Q: The target is a DNA-binding MarR family transcriptional regulator from Micrococcales.

Target sequence: MLVIMADNPLDDMLCFSLYAASRSVSQAYRAVLAEHDITYPQFLVLVSLHQSGEASVGELGAMMHLDSGTLSPLLQRLESRGYLTRERRPGNERVVVVALTPEGVTLRREVIAAVDCLAAAYGIEPGELGALLATLQRITTNMTELTATRKAVS

Starting minibinder: QEYDGPSFIVAQQPFQATIAFRKGPDEKAAERTIAFMRRWIRENPDSASLPWAKVGLKELEEAVREHRQ

A model of the two together, with the target as the first chain:
């Protein structure tokens, strides 16, 4: 739908709205996380490990929608800084387990507290959140399936 | 913190649980989330995230109730 209320014609495009929102959120998180010398993807790794303090690399990749080529450098940087370890599981060398160190647990707590203030900045009513998340997840699923279908045909 | 996440991330859990429940009902998983969120709300009365947690919990409880009907 083209609505002349916006001086920018891109504002009527769903793809641009998703791109602009994602970029703006990432920028806000980056500004807050910079005080802890942590990138947004590294923040997501810390959050992904919150329940048990550990996960396999495969599990992290699935949770974050990242391939191993993107995930490995993120983990290596956090490991080199002493925040996590990567170890092969005894008796199953195919599984690499990622676990937070005590310093990593402390860092996670600090950066999570730092970003908590951003929740209000979204400007979303609580009653809107469930439908919004469902829609975004459906878009992600549909576009992922489309890409997989085209790849399989080519 | 009990789940080691920020208040807003914790408060979003029942919304995700509702989405998952509607795709494939698992009453035991939903009841665990309900119990956790009730406890969290009780233990965090000053959290700015309470409105989110309360709405999310209410929606999850309704989804489970509707399924049982």
């Amino acid at each position: 739908m083209l609505v002349i209320m916006a001086d920018n014609p891109l504002d009527d495009m769903l793809c641009f709205s998703l791109y602009a929102a994602s970029r703006s959120v990432s920028q806000a998180y980056r500004a807050v996380l910079a005080e802890h010398d942590i990138t947004y993807p590294q923040f997501l790794v810390l959050v992904s490990l919150h329940q048990s303090g550990e996960a396999s690399v495969g599990e992290l990749g699935a949770m974050m929608h990242l391939d191993s080529g993107t995930l490995s450098p993120l983990l290596q940087r956090l490991e080199s800084r002493g925040y996590l370890t990567r170890e092969r599981r005894p008796g199953n060398e195919r599984v690499v387990v990622v676990a937070l160190t005590p310093e990593g647990v402390t860092l996670r707590r600090e950066v999570i507290a730092a970003v908590d203030c951003l929740a209000a900045a979204y400007g979303i009513e609580p009653g809107e959140l469930g439908a919004l998340l469902a829609t975004l997840q459906r878009i992600t699923t549909n576009m992922t399936e489309l890409t997989a279908t085209r790849k399989a045909v080519s | 913190q009990e789940y080691d996440g920020p208040s807003f991330i914790v408060a979003q859990q029942p919304f995700q649980a509702t989405i998952a429940f509607r795709k494939g009902p698992d009453e035991k998983a939903a009841e665990r989330t309900i119990a956790f969120m009730r406890r969290w709300i009780r233990e965090n009365p000053d959290s700015a995230s309470l409105p989110w947690a309360k709405v999310g919990l209410k929606e999850l409880e309704e989804a489970v109730r509707e399924h049982r009907q």

A: The structures and binding outcomes here are all predictions, with no measurements behind them.

Q: Does D4N/F8Y reduce the binder's affinity for the target?

A: Yes, predicted affinity decreases, so the starting design remains the reference. Its loop residue D4 forms a salt bridge with target R108. F8, in helix 1, rests against target A119 and Y122 while its backbone hydrogen-bonds to D116. The mutations remove a charge and add a hydroxyl to the ring. Either could hurt, but the variant has no reliable bound model.

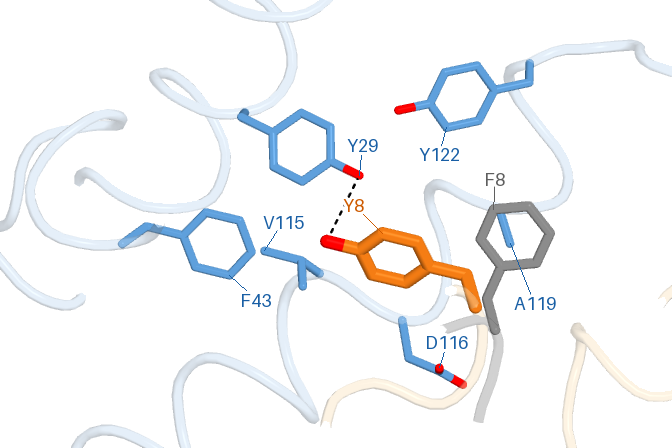
F8Y near target F43, D116, A119 and Y122, with the old side chain gray, the new one orange and target residues blue. The close-ups each come from a single predicted structure, whose polar contacts are dashed; some don't hold up in repeat predictions, and the text doesn't count them.

Q: Does S47A/A48S make a better or a worse binder?

A: A better one, by prediction, and it becomes the reference. Neither loop position holds a steady contact with the target before or after, so the contacts don't explain the gain.

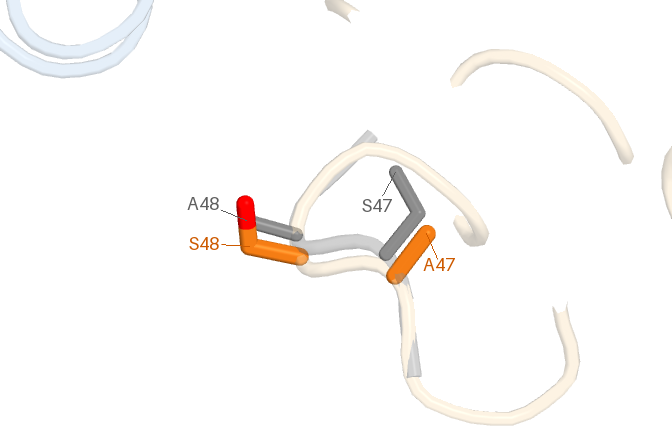
S47A/A48S, with no target residue close enough to draw.

Q: Is D4T/P6Y an upgrade or a downgrade for binding?

A: A predicted downgrade. T4 gives up the aspartate's salt bridge to target R108 and its contact with R109. Y6 lies against target I112, where proline only grazed D116. Elsewhere, binder E2 meets target H50 and binder S48 hydrogen-bonds to target D116, while binder Q12 leaves target L129. The new contacts apparently fail to repay the losses.

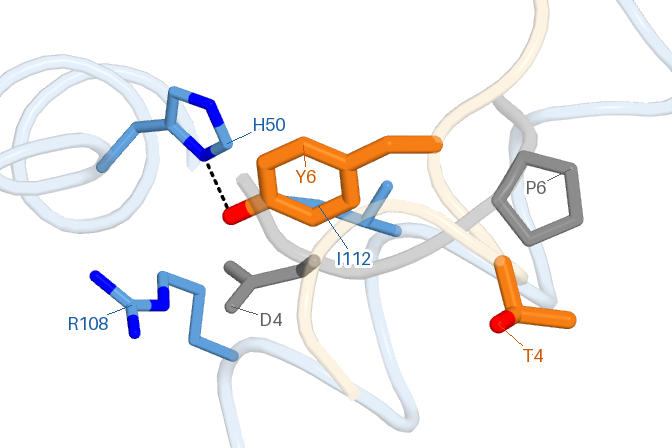
D4T/P6Y near target H50, R108 and I112, with the old binder laid onto the new pose.

Q: What's Q1L/W52L likely to do to binding?

A: It is expected to diminish it greatly, leaving no dependable pose. Binder Q1 only brushes target Q51, but W52, in helix 3, covers target I124, E125, P126 and L129. Losing that broad ring is the likelier cause, though the two mutations aren't separated.

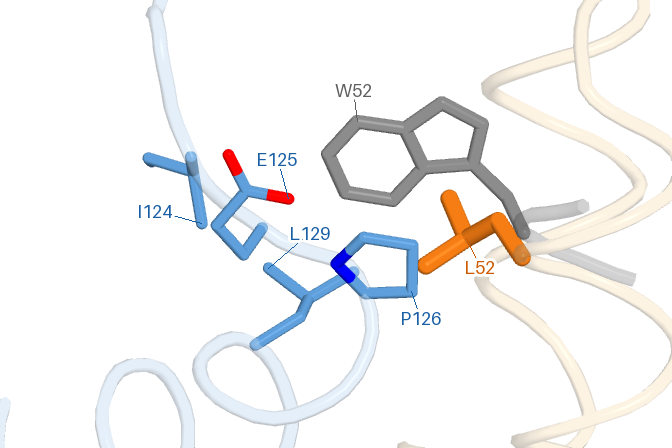
W52L beside target I124, E125, P126 and L129.

Q: Does P6S/F8G reduce affinity?

A: Yes, computed affinity falls sharply, and the binder's placement becomes uncertain. P6 just skims target D116, whereas F8 bonds to it through the backbone and lies against target A119. Glycine removes the ring, and both mutations add flexibility, which may loosen the start of helix 1.

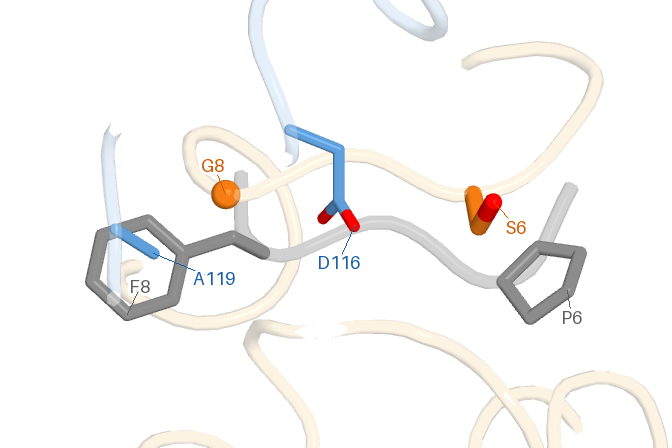
P6S/F8G beside target D116 and A119.

Q: Is the binder better or worse with Y3R?

A: Neither; predicted binding stays comparable, and the reference keeps Y3. This loop tyrosine leans on target H50 and hydrogen-bonds to it. Arginine makes no lasting contact, but binder D4 takes up both interactions with H50, which may compensate.

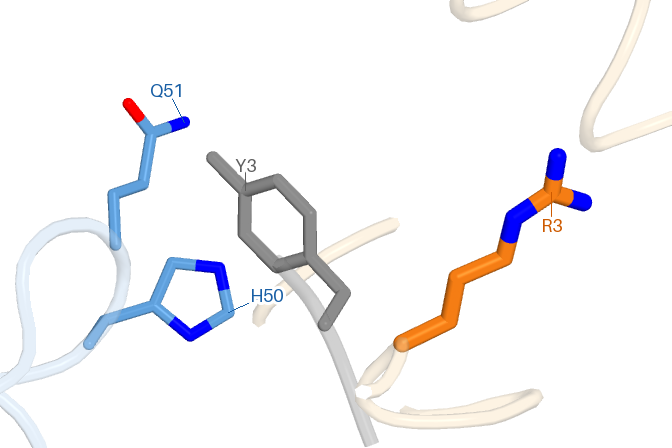
Y3R near target H50 and Q51.

Q: Is I19R an upgrade or a downgrade?

A: A large downgrade in predicted binding. I19, on helix 1, sits against target L133 and A134, a nonpolar patch that suits isoleucine. The arginine variant finds no convincing pose, plausibly because burying a charge there is costly.

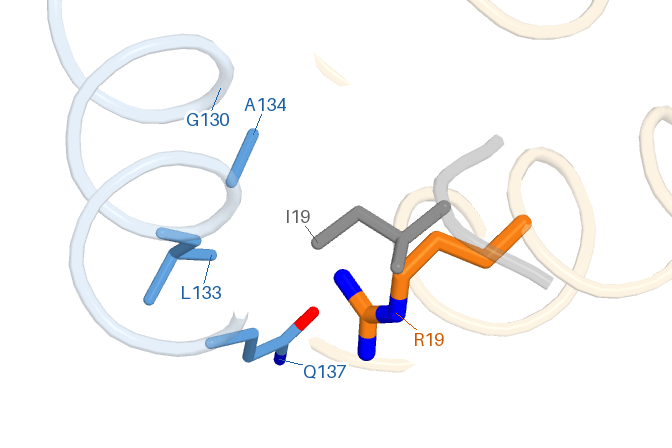
I19R near target G130, L133, A134 and Q137.

Q: What's E2Q/F15L likely to do?

A: Likely diminish binding severely, according to the prediction, with no trustworthy complex. Binder E2 only grazes target H50 and Q51, while F15, on helix 1, lies over target L129 and G130. Glycine leaves room on a helix surface that a flat ring may fill better than leucine, though E2Q could contribute too.

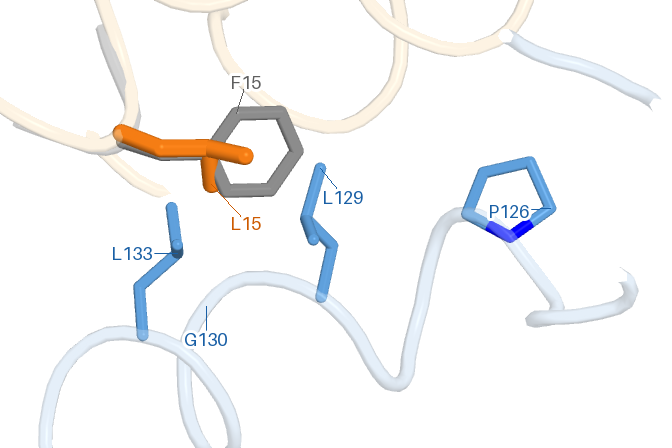
F15L near target P126, L129, G130 and L133.

Q: Does I9R reduce affinity?

A: Yes, predicted affinity drops steeply, and no clear binding mode remains. I9, early in helix 1, nestles against target V47 and I112. Those hydrocarbon side chains offer nothing to a charged group, which probably makes arginine a poor fit.

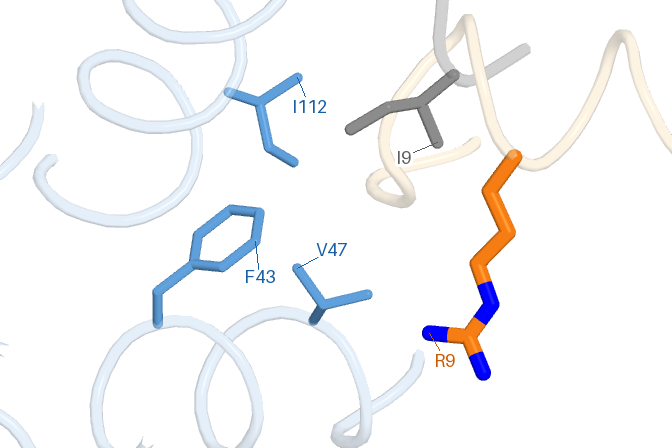
I9R near target F43, V47 and I112.

Q: Does D4S/V55P give a better or a worse binder?

A: A far worse one, as modelled, without a settled pose. The reference's D4 pairs with target R108 and touches R109, and V55 rests on target P126. Serine cannot form the salt bridge, and proline may distort helix 3. Their shares of the loss are unknown.

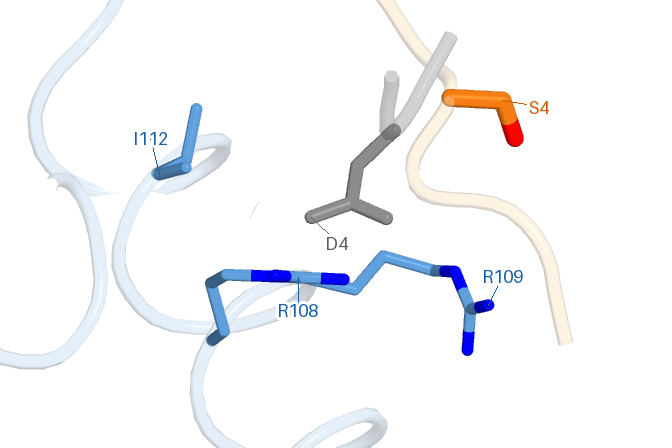
D4S near target R108, R109 and I112.

Q: Is P51F an upgrade or a downgrade?

A: A large predicted downgrade. P51, near the start of helix 3, makes only glancing contact with target P126, and the variant can't be placed reliably, so contacts explain little. Proline may set the local backbone shape, or phenylalanine may be too bulky.

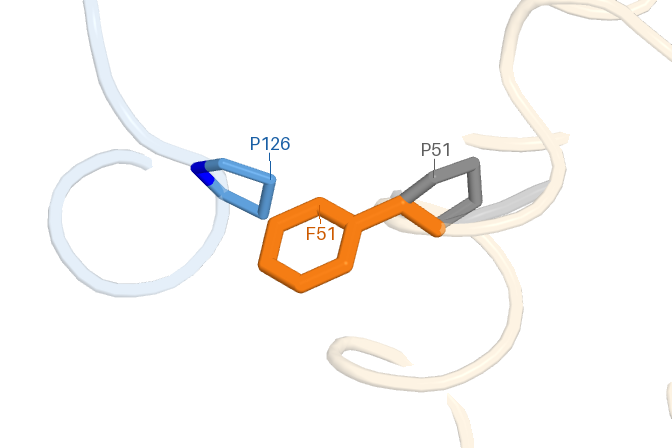
P51F near target P126, with the variant laid onto the earlier design's pose.

Q: What's E59K likely to do to binding?

A: It is predicted to weaken it greatly, with no dependable pose. E59, in helix 3, only skims target G127 and G130, too little to explain the loss. Reversing the charge might disturb interactions within the binder.

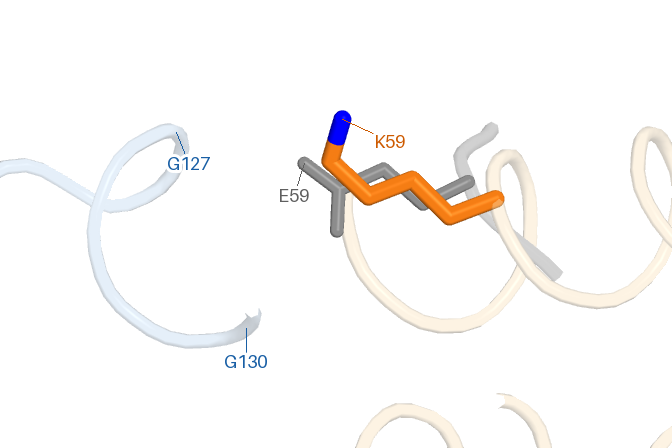
E59K near target G127 and G130.

Q: Does D4S/Q16K reduce affinity?

A: Yes, computed affinity is much lower, and the bound arrangement is unclear. Serine again removes the charge that pairs with target R108. Binder Q16, on helix 1, hydrogen-bonds to target Q137; its amide can both donate and accept, while lysine's side chain only donates. Either change could matter.

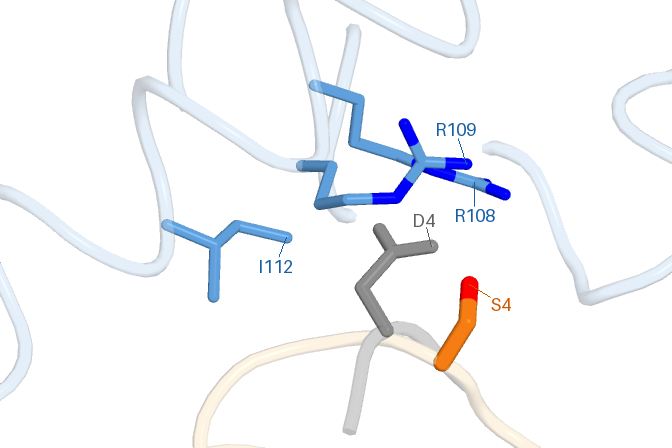
D4S beside target R108, R109 and I112.

Q: Is the binder better or worse with W52Y?

A: Better, by prediction, and this is the new reference. Tryptophan lies across target I124, E125, P126 and L129. Tyrosine keeps P126 and L129, reaches A119, and hydrogen-bonds to the target backbone at A119 and I124. Its hydroxyl plausibly anchors the ring. Binder F8 and F15 also gain contacts with target Y122 and L133 respectively, while binder Q12 loses target L129.

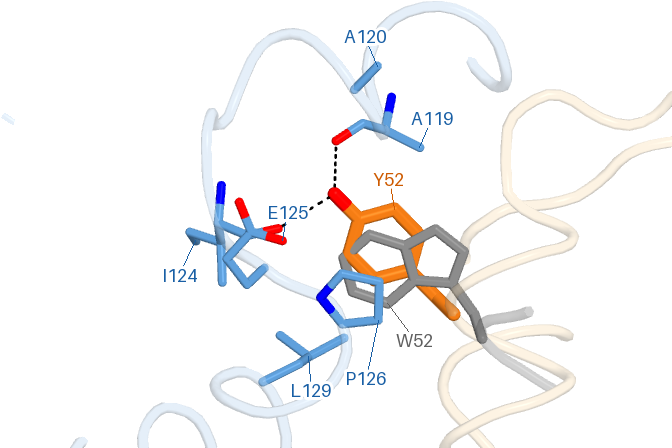
W52Y among target A119, I124, E125, P126 and L129.

Q: Is F8Y alone an upgrade or a downgrade?

A: A large downgrade in modelled binding. Binder F8 fits against target A119, Y122 and L129. Tyrosine touches D116 and A119 but loses Y122, L129 and the backbone hydrogen bond to D116, although binder Y52 picks up target E125. Here the hydroxyl seems to lack room or a partner, displacing the ring.

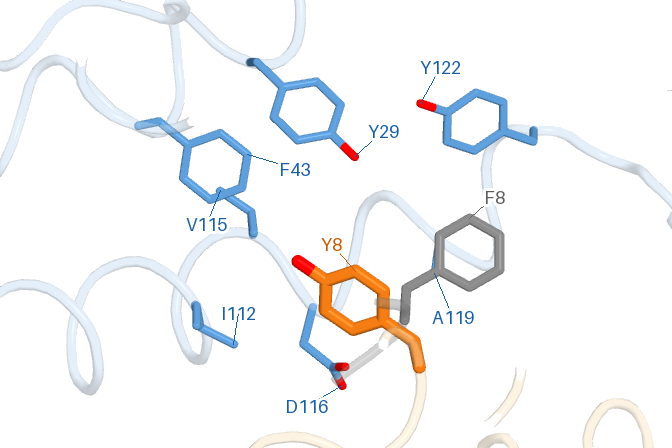
F8Y among target Y29, F43, D116, A119 and Y122.

Q: What's A47V/Y52A likely to do?

A: It is expected to diminish binding greatly, leaving no credible pose. Binder A47 only brushes target D116. Alanine at binder position 52 has neither the hydroxyl that bonds to the target backbone nor the ring that meets A119, P126 and L129. That is the likelier cause, though A47V isn't ruled out.

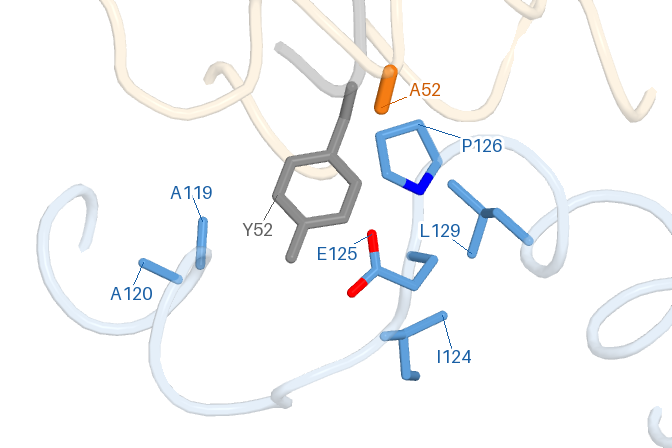
Y52A near target A119, I124, P126 and L129.

Q: Does P6G/F8N reduce affinity?

A: Yes, predicted affinity falls a long way, and the binder has no well-defined position. In the reference, P6 rests on target D116, and F8 on target A119, Y122 and L129. Glycine may slacken the loop, while asparagine puts a small polar group where a nonpolar ring fits.

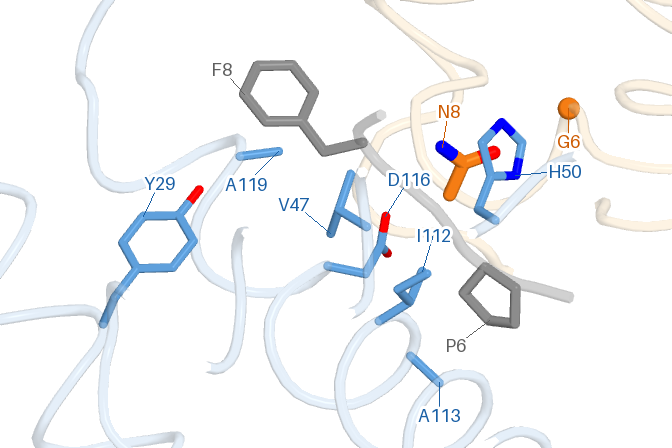
P6G/F8N near target I112, D116 and A119, with the variant laid onto the earlier design's pose.

Q: Does R22K/R39V make a better or a worse binder?

A: A better one, as computed, and it becomes the reference. Neither binder position 22, in helix 1, nor 39, in helix 2, steadily contacts the target before or after. The contacts give no explanation, though an effect on the binder's fold is possible.

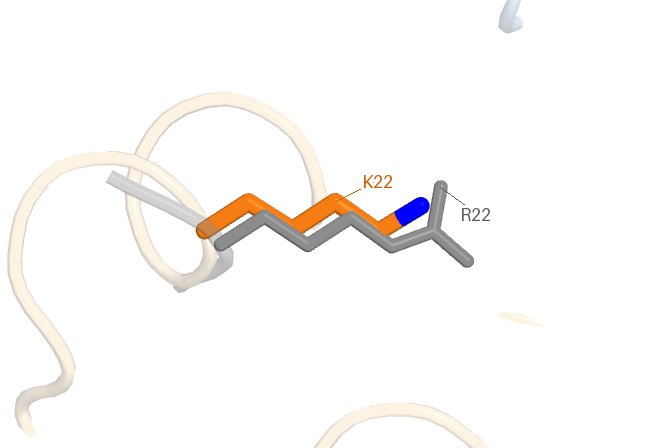
R22K, with no target residue close enough to draw.

Q: Which design is best overall?

A: The one carrying R22K/R39V/S47A/A48S/W52Y. It is predicted to bind far better than the start, with a confidently modelled interface.

Final sequence: QEYDGPSFIVAQQPFQATIAFKKGPDEKAAERTIAFMRVWIRENPDASSLPYAKVGLKELEEAVREHRQ

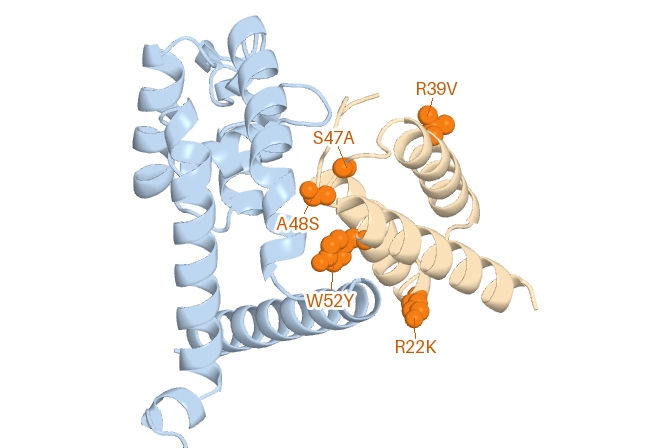
The final complex, with the target pale blue, the binder pale orange and side chains that differ from the start as orange spheres.

Q: What does this target want from a binder?

A: The predictions favor a nonpolar face on binder helix 1: F8 against target A119, Y122 and L129, I9 against V47 and I112, F15 over L129, G130 and L133, and I19 against L133 and A134. On helix 3, they favor tyrosine at 52, combining ring contacts with hydrogen bonds to the target backbone, and V55 against target P126.

Polar contacts border this core. Target D116 accepts hydrogen bonds from the backbone of binder S7, F8, S48 and S49. Binder Q16 offers an amide to target Q137, and binder Y3 meets target H50, though that tyrosine appears replaceable.

The predictions disfavor arginine at binder position 9 or 19, tyrosine at 8, P51F and E59K. Designs that shrink the rings at 8, 15 or 52 to nonaromatic residues, or replace D4 or P6, also fare poorly, though always with a second mutation present. The favored binder keeps its hydrophobic core and adds a polar group there only where the target supplies a partner.